# Nanobody designs against a Tdi1 C-terminal domain protein

The target is the T6SS immunity protein Tdi1 C-terminal domain-containing protein, from PVC group bacteria.

Target sequence: MKITWKELTLNPDDMDFDELLSDWRWLVPESMVPIVVTALGDLFLQDDDNRVHWLDTGAGTLEQVASSLPEFEQKIVQPENADRWFLPQLIGDLIDDEKRLGPGQCYSWDVPPGLSGEVCVDNVEPKDIRVHFSLFGQIFQQTKDLPEGTPITEIVIEDDEPSE

Starting nanobody, numbered sequentially along the chain: QVQLVESGGGLVQAGGSLRLSCAASGSYFIKGYSGWYRQAPGKQREVVATSKSSGTLKYADSVKGRFTISRDNDKNTVDLQMNNLKPEDTADYYCRALLKSEDRPGGLYWGQGTQVTVSS

Backbone model:
């Protein structure tokens, strides 16, 4: 099966990024505006100086990946960057395993790679994108400064109040 | 070539109104984020109004109740209705919008600007 930008990205038009990023503000400034949502629930964002940043929700990191939109567009078509940011082989394997996204879903890690989860089909399920962002935002906020190997028995996940 | 083009600026007396419009050209569409910014001479650029993909609108305190941002998907425009204008609203006004096409990721673009002068 050919994997195109349609399989690697989600349509951001109906997304409430203030809600999605509410548990990520310890890492992602409000001045950054999302421009791409990946099928894995990651973001590319632009700041006021048009630099492009990559929010890796599976690692809990924010990385500047380009200094301009033209530079980002050049990098995104390079195989090493496309493989790193979009994991097209994994997405293809998920589709071949009949794990397909419904409305409002992204592919989400059972154990995120930032906590040593494997990058494989068995560690990924379609999930509500709001749950995906909230869960990993809270997990990585609480674990970012912990020594490697620290038990994570004290992580507290809080549900947001129901929206109407 | 991708362009955002502002229109509707000009000279107006205090208390008057202007409507700014920002249109995307070519095969690109304004989707998701859009906003209006302004820059007065010798000052930093500031956000005036934003419209997010969720439909959330936000305004600078100095313009609340006087300015209204709106989007027209059929015309592929984002507009700023400015009422009860004051001399301190004098600035170059810039549109910023997320532009998308079928064959590549979206990106944020600035318009070229349109000048608004409010005389006392």
């Amino acid at each position: 099966m050919k994997i195109t930008w349609k399989e690697l990205t989600l349509n951001p038009d109906d997304m409430d990024f203030d809600e999605l990023l509410s548990d990520w503000r310890w890492l992602v400034p409000e001045s950054m505006v999302p421009i791409v949502v990946t099928a894995l629930g990651d973001l590319f964002l632009q700041d006021d100086d048009n630099r492009v940043h990559w929010l890796d929700t599976g690692a809990g990191t924010l990385e500047q990946v380009a200094s301009s939109l033209p530079e980002f567009e050049q990098k995104i078509v390079q195989p090493e960057n496309a493989d790193r940011w979009f994991l097209p082989q994994l997405i293809g394997d998920l589709i071949d395993d009949e794990k397909r996204l419904g409305p409002g879903q992204c592919y989400s890690w059972d154990v995120p790679p930032g906590l040593s989860g494997e990058v494989c089909v068995d560690n990924v399920e379609p999930k509500d994108i709001r749950v995906h962002f909230s869960l990993f935002g809270q997990i990585f906020q609480q674990t970012k400064d912990l020594p490697e190997g620290t038990p994570i028995t004290e992580i507290v996940i809080e549900d947001d109040e129901p929206s109407e | 070539q991708v362009q955002l083009v502002e229109s509707g600026g000009g000279l107006v007396q205090a208390g008057g109104s202007l409507r700014l419009s920002c249109a995307a050209s070519g095969s690109y569409f304004i989707k998701g984020y859009s906003g209006w910014y302004r820059q007065a001479p010798g000052k930093q650029r500031e956000v005036v109004a934003t419209s997010k993909s969720s439909g959330t609108l936000k305004y600078a305190d100095s313009v609340k109740g006087r300015f209204t941002i709106s989007r027209d998907n059929d015309k592929n425009t984002v507009d700023l209705q400015m009422n009860n204008l004051k001399p301190e609203d004098t600035a170059d006004y810039y549109c910023r919008a997320l532009l998308k096409s079928e064959d590549r990721p979206g990106g944020l673009y600035w318009g070229q600007g349109t000048q608004v002068t409010v005389s006392s």

Every structure and outcome below is a structure prediction model's opinion of the interface; nothing was measured in a laboratory.

## 1. Proline 105 to leucine

Think of proline 105 to leucine, a substitution in CDR3, as a predicted upgrade to binding, plain in size. Pro105 had only grazed the target's Val36 and Ile76. Leu105 packed against both and also reached the target's Trp5. The likely reason is that a larger, flexible hydrophobic side chain suits this greasy patch better. Leu105 was carried forward.

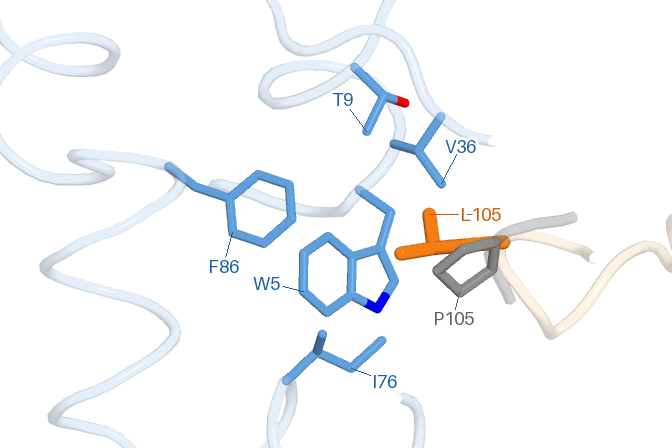
Proline 105 to leucine, with the target's Trp5, Thr9, Val36, Ile76 and Phe86; old side chain gray, new one orange, target residues blue. Dashes in these pictures mark polar contacts in a single prediction; the text goes by what most predictions agree on, which may be fewer bonds.

## 2. Lysine 58 to arginine

The lysine 58 to arginine change, in CDR2, was predicted to be neutral for binding. Lys58 formed a salt bridge with the target's Asp18, and Arg58 formed the same one. Both side chains are positively charged, which probably explains why the swap made so little difference. The best design so far kept Lys58.

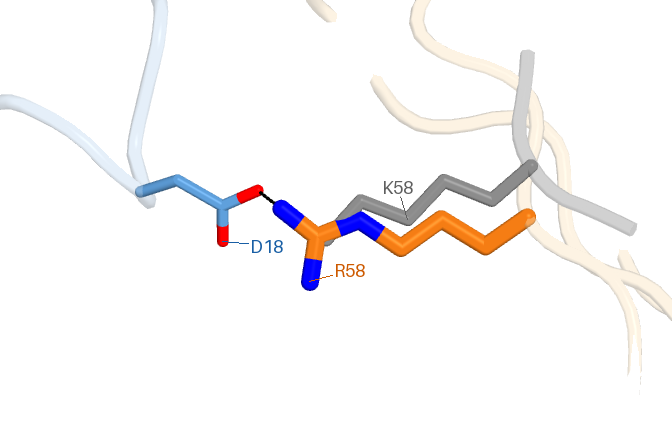
Lysine 58 to arginine, beside the target's Asp18.

## 3. Tyrosine 33 to arginine, serine 53 to proline

For the variant with tyrosine 33 to arginine (CDR1) and serine 53 to proline (CDR2), the interface with the target was predicted to be far worse. Tyr33 had packed on the target's Val33, while Ser53 lay lightly against the loop from Pro12 to Phe17. The model could not place the new complex with confidence, so the replacement contacts are unknown. A charged arginine is probably a poor partner for a valine, but the two substitutions were not separated. Neither was kept.

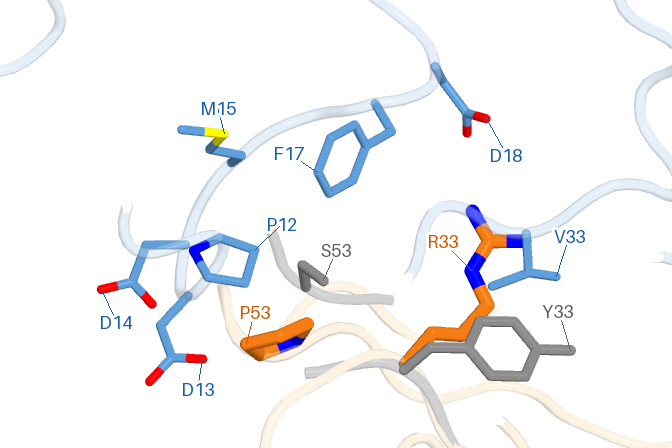
Tyrosine 33 to arginine and serine 53 to proline, laid onto the earlier design's pose, with the target's Pro12 to Asp18 and Val33.

## 4. Glycine 107 to leucine

In this binder, glycine 107 to leucine, in CDR3, was predicted to reduce binding by a large margin. Gly107 sat lightly against the target's Ile35, Gln46 and Leu69. With leucine there, no reliable placement of the nanobody emerged. Since this was the only substitution, the loss belongs to it, and the simplest inference is that a bulky side chain did not fit where glycine had none. Gly107 stayed.

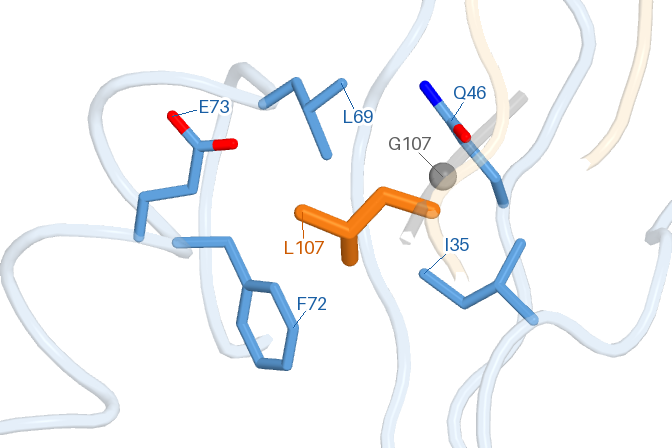
Glycine 107 to leucine, with the target's Ile35, Gln46, Leu69, Phe72 and Glu73.

## 5. Arginine 96 to lysine, leucine 108 to serine

The variant with arginine 96 to lysine and leucine 108 to serine, both in CDR3, was predicted to bind the target far worse. Arg96 had paired with the target's Asp48 in a salt bridge and hydrogen-bonded to Asn50 and the backbone of Asp47. Leu108 packed on the target's Val33, Ile35 and Gln46, and its backbone hydrogen-bonded to Gln46. No trustworthy pose remained. Serine is small and polar, so it probably could not replace leucine's hydrophobic packing, though lysine may have contributed too. The best design so far was unchanged.

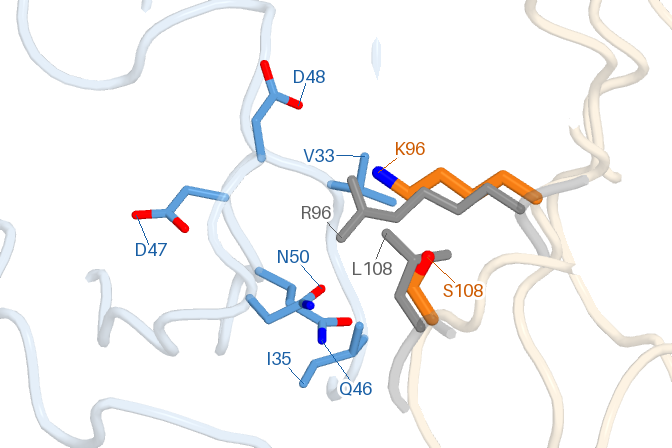
Arginine 96 to lysine and leucine 108 to serine, with the target's Val33, Ile35, Gln46, Asp47, Asp48 and Asn50.

## 6. Glycine 32 to proline, serine 54 to asparagine, tyrosine 109 to phenylalanine

Predicted affinity after glycine 32 to proline (CDR1), serine 54 to asparagine (CDR2) and tyrosine 109 to phenylalanine (CDR3) stood below that of the running best. The local contacts changed little: Pro32 still grazed the target's Asp13, Phe109 still packed on Leu69, and Asn54 gained a hydrogen bond to Asp16 while losing a backbone one with Met15. Elsewhere, Lys58 and Arg96 lost their salt bridges with the target's Asp18 and Asp48. Those lost charge pairs may account for the drop, but no single substitution can be blamed. All three were dropped.

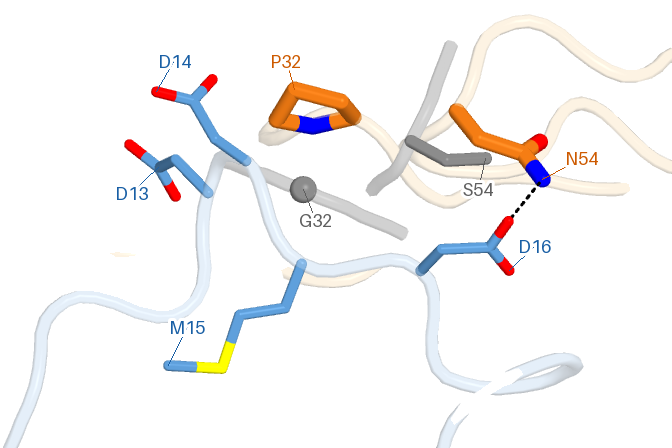
Glycine 32 to proline and serine 54 to asparagine, with the target's Asp13, Asp14, Met15 and Asp16.

## 7. Serine 54 to glycine, arginine 104 to glycine

Think of serine 54 to glycine (CDR2) together with arginine 104 to glycine (CDR3) as a neutral pair for predicted binding. Ser54 had packed on the target's Asp16 and shared a backbone hydrogen bond with Met15; Gly54 only skimmed the loop. Arg104 had held a salt bridge with the target's Glu73, and Gly104 had no lasting contact. The contacts do not explain why these losses cost nothing; perhaps neither mattered much in this design. The serine and arginine were retained.

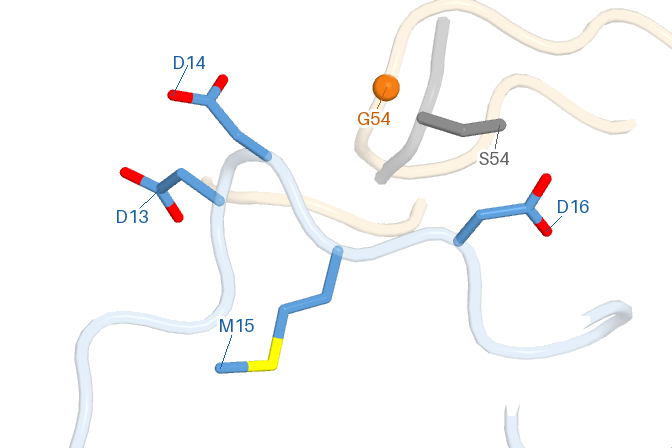
Serine 54 to glycine, with the target's Asp13, Asp14, Met15 and Asp16.

## 8. Tyrosine 33 to tryptophan, serine 54 to asparagine, leucine 108 to methionine

The combined change of tyrosine 33 to tryptophan (CDR1), serine 54 to asparagine (CDR2) and leucine 108 to methionine (CDR3) was predicted to hurt binding badly. Tyr33 and Leu108 both packed on the target's Val33, with Leu108 also covering Ile35 and Gln46. The variant had no dependable pose. Tryptophan and methionine are both hydrophobic, so lost greasiness is not an obvious cause; a poor fit in shape is possible. None of the three was adopted.

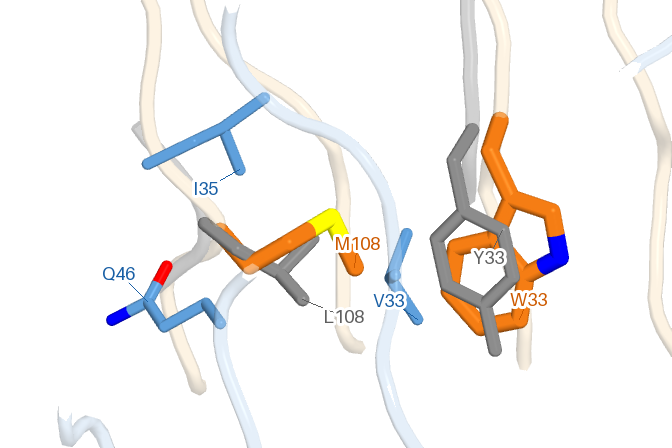
Tyrosine 33 to tryptophan and leucine 108 to methionine, with the target's Val33, Ile35 and Gln46.

## 9. Serine 53 to lysine, lysine 100 to tyrosine, leucine 105 to alanine

For the variant with serine 53 to lysine (CDR2), lysine 100 to tyrosine and leucine 105 to alanine (both CDR3), the interface was predicted to be far worse. Ser53 and Lys100 made only light contact with the target's acidic loop, whereas Leu105 packed on Trp5, Val36 and Ile76. The model lost confidence in the placement. Alanine is much smaller than leucine and probably filled that patch poorly, but the other two substitutions may share the blame. Leu105 remained.

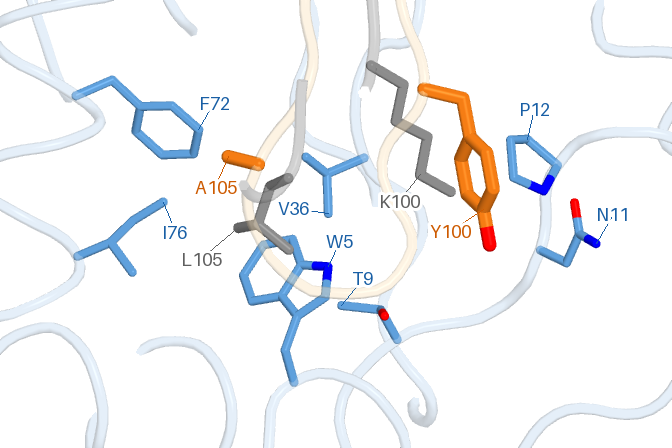
Lysine 100 to tyrosine and leucine 105 to alanine, with the target's Trp5, Thr9, Asn11, Pro12, Val36, Phe72 and Ile76.

## 10. Leucine 108 to isoleucine, tyrosine 109 to phenylalanine

In this binder, leucine 108 to isoleucine with tyrosine 109 to phenylalanine, neighbors in CDR3, was predicted to reduce binding greatly. Leu108 had packed on the target's Val33, Ile35 and Gln46, and Tyr109 on Leu69. Both replacements are conservative, yet the pose became unreliable. Isoleucine is as hydrophobic as leucine but branched differently, so shape may matter here; the contacts cannot settle it. Leu108 and Tyr109 stayed.

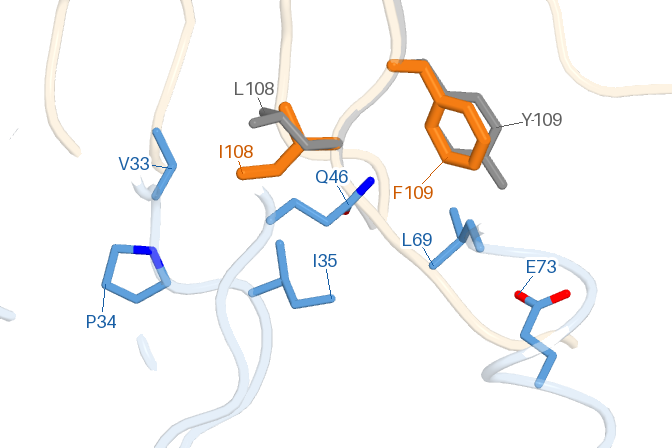
Leucine 108 to isoleucine and tyrosine 109 to phenylalanine, laid onto the earlier design's pose, with the target's Val33, Pro34, Ile35, Gln46, Leu69 and Glu73.

## 11. Serine 53 to arginine, serine 54 to aspartate, arginine 104 to lysine

The variant with serine 53 to arginine, serine 54 to aspartate (both CDR2) and arginine 104 to lysine (CDR3) was predicted to bind the target worse. Arg53 gained a salt bridge with the target's Asp13, and Lys104 kept the one with Glu73. Asp54, however, lost Ser54's contacts with Met15 and Asp16. A negative side chain facing an acidic loop is a plausible culprit, although the three were never tested apart. The best design so far stood.

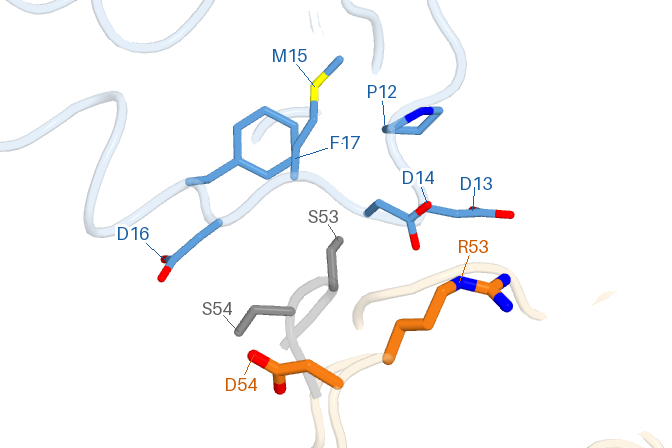
Serine 53 to arginine and serine 54 to aspartate, with the target's Pro12 to Phe17.

## 12. Tyrosine 33 to asparagine, serine 54 to alanine, tyrosine 109 to histidine

Predicted affinity after tyrosine 33 to asparagine (CDR1), serine 54 to alanine (CDR2) and tyrosine 109 to histidine (CDR3) stood below that of the running best. Asn33 still packed on the target's Val33, Ala54 on Asp16 and His109 on Leu69, though Ala54 lost the backbone hydrogen bond with Met15. Asparagine and histidine are more polar than tyrosine and probably suit hydrophobic neighbors less well. The trio was set aside.

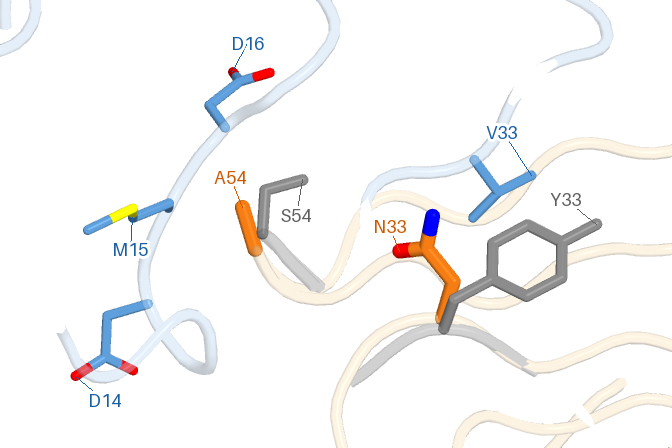
Tyrosine 33 to asparagine and serine 54 to alanine, with the target's Asp14, Met15, Asp16 and Val33.

## 13. Lysine 100 to arginine, glycine 106 to aspartate

Think of lysine 100 to arginine with glycine 106 to aspartate, both in CDR3, as a predicted upgrade to binding, again plain in size. Lys100 had brushed the target's Asn11 and Pro12; Arg100 formed a salt bridge with Asp13. Asp106 made only light contacts, as Gly106 had. Leu105 shifted from Val36 toward Phe72 and Glu73, while Lys31 and Arg96 lost salt bridges with Asp13 and Asp48. The new charge pair at Arg100 probably helped, but the pair was not split. Both substitutions were carried forward.

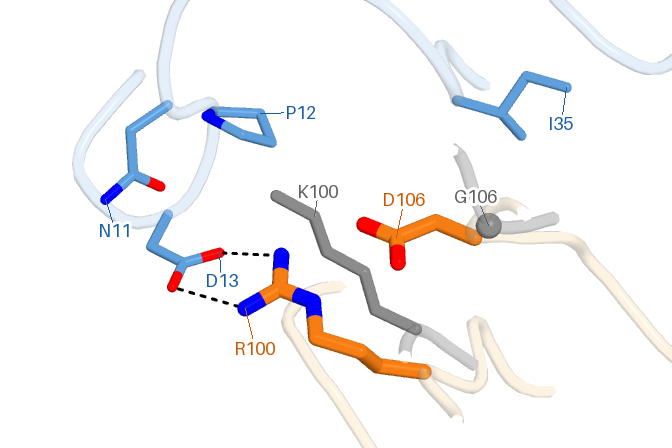
Lysine 100 to arginine and glycine 106 to aspartate, with the target's Asn11, Pro12, Asp13 and Ile35.

## 14. Arginine 104 to tyrosine

The arginine 104 to tyrosine change in CDR3, made alone, was predicted to hurt binding severely. Arg104's salt bridge with the target's Glu73 disappeared, and Tyr104 found no stable partner. Lys52 also stopped packing on Asp18, although Leu105 regained Val36. An uncharged tyrosine cannot replace a salt bridge, which may be part of the reason. Arg104 was kept.

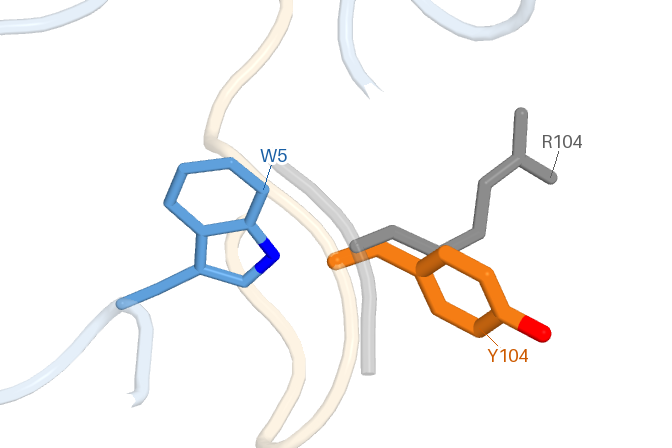
Arginine 104 to tyrosine, with the old binder laid onto the new pose, near the target's Trp5.

## 15. Phenylalanine 29 to threonine, leucine 98 to valine, arginine 104 to tyrosine

For the variant with phenylalanine 29 to threonine (CDR1), leucine 98 to valine and arginine 104 to tyrosine (both CDR3), the interface was predicted to be better, by a plain margin. This time Tyr104 packed on the target's Leu10, Asn11 and Pro12 and hydrogen-bonded to Asn11. Position 29 touched nothing before or after, and Val98 gave up Leu98's packing on Ile35. Lys31 regained its salt bridge with Asp13. Tyrosine's aromatic ring and polar group plausibly suit this loop, but only in company: the same tyrosine had failed alone, and which partner rescued it is unknown. All three were carried forward.

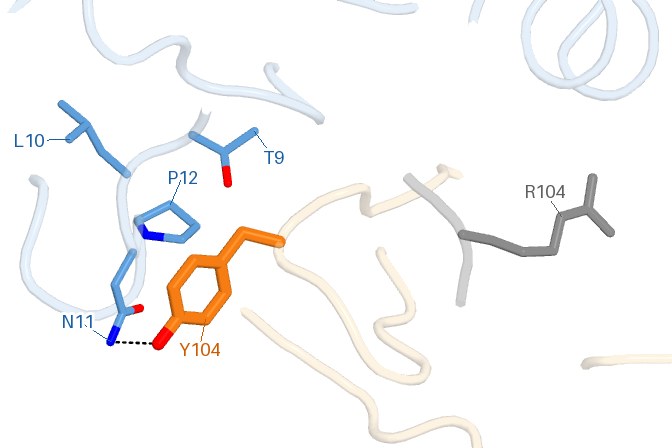
Arginine 104 to tyrosine, with the old binder laid onto the new pose, beside the target's Thr9, Leu10, Asn11 and Pro12.

## 16. Lysine 31 to arginine, glycine 107 to serine, tyrosine 109 to aspartate

In this binder, lysine 31 to arginine (CDR1), glycine 107 to serine and tyrosine 109 to aspartate (both CDR3) together were predicted to reduce binding. Arg31 kept the salt bridge with the target's Asp13, Ser107 packed on Leu69, and Arg96 regained its salt bridge with Asp48. Asp109 lost Tyr109's packing on Leu69. A charged side chain is a poor match for leucine, so that loss may have outweighed the gains. The best design so far was unchanged.

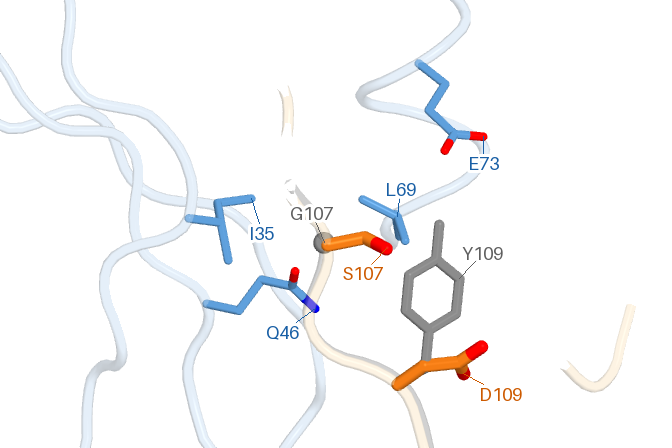
Glycine 107 to serine and tyrosine 109 to aspartate, with the target's Ile35, Gln46, Leu69 and Glu73.

## 17. Arginine 100 to serine, tyrosine 104 to valine

The variant with arginine 100 to serine and tyrosine 104 to valine, both in CDR3, was predicted to bind the target far worse. Arg100 had packed on the target's Pro12 and bridged to Asp13; Tyr104 had covered Leu10, Asn11 and Pro12. No confident placement survived. Serine has no charge to offer Asp13, and valine has no group to hydrogen-bond with Asn11, so either loss could have contributed. Both original residues stayed.

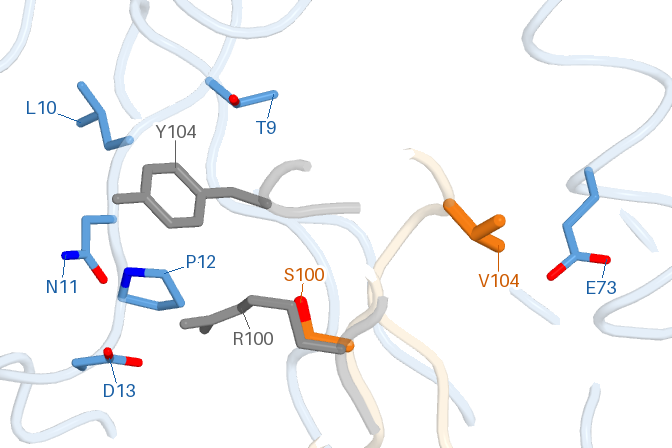
Arginine 100 to serine and tyrosine 104 to valine, laid onto the earlier design's pose, with the target's Thr9 to Asp13 and Glu73.

## 18. Serine 54 to asparagine, arginine 96 to lysine

Predicted affinity after serine 54 to asparagine (CDR2) and arginine 96 to lysine (CDR3) stood far below that of the running best. Ser54 was by now only skimming the target's Asp16, but Arg96 hydrogen-bonded to Asn50 and the backbone of Asp47. The pose could not be trusted afterward. Lysine keeps the charge but has fewer groups for hydrogen bonding, which may be why it fell short. Neither substitution was kept.

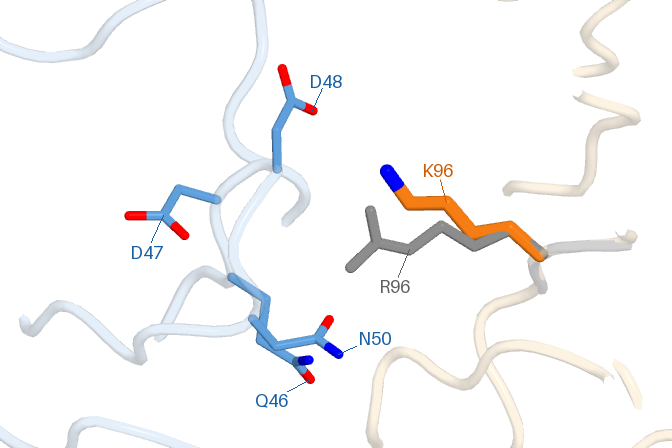
Arginine 96 to lysine, laid onto the earlier design's pose, with the target's Gln46, Asp47, Asp48 and Asn50.

## The best design overall

The design from section 15 finished as the best, predicted to bind far better than the starting nanobody. It carries Thr29, Val98, Arg100, Tyr104, Leu105 and Asp106.

Final nanobody sequence: QVQLVESGGGLVQAGGSLRLSCAASGSYTIKGYSGWYRQAPGKQREVVATSKSSGTLKYADSVKGRFTISRDNDKNTVDLQMNNLKPEDTADYYCRAVLRSEDYLDGLYWGQGTQVTVSS

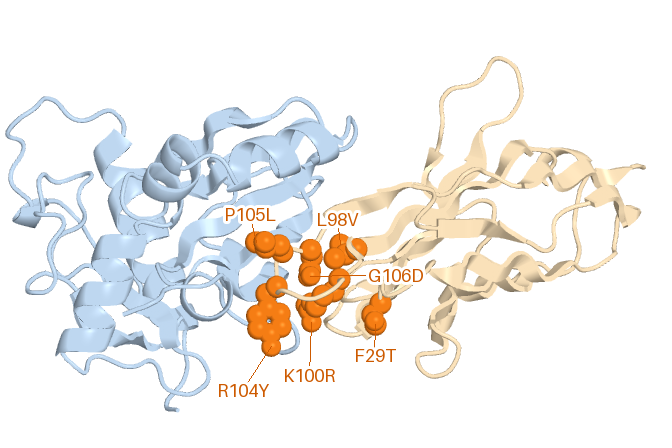
The whole final complex, target pale blue and nanobody pale orange, with side chains that differ from the start as orange spheres.

## What this target wants from a binder

The predictions favor a CDR3 that combines hydrophobic packing with well-placed positive charge. Position 105 wants a leucine-sized hydrophobic residue against the target's Trp5 and Val36: leucine beat proline on its own, and alanine appeared only in a failed combination. Position 108 favors leucine; serine, methionine and isoleucine all sat in heavily losing designs, though never alone. Position 107 should stay small, since leucine alone was ruinous.

Around the target's acidic loop, arginine at 100 can pair with Asp13, and Lys31 and Lys52 add charge pairs with Asp13 and Asp18. Arginine at 96 looks preferable to lysine, which failed in two combinations. At 58, lysine and arginine served equally well.

Position 104 depends on context. Tyrosine suits the Leu10 to Pro12 loop alongside Thr29 and Val98, but failed without them. Aromatic tyrosines at 33 and 109 are the safer choice beside Val33 and Leu69, because no tested combination that replaced either one improved the prediction. Position 54 tolerated glycine, while aspartate there, near so many acidic residues, is best avoided, with the caution that it was tested only in company.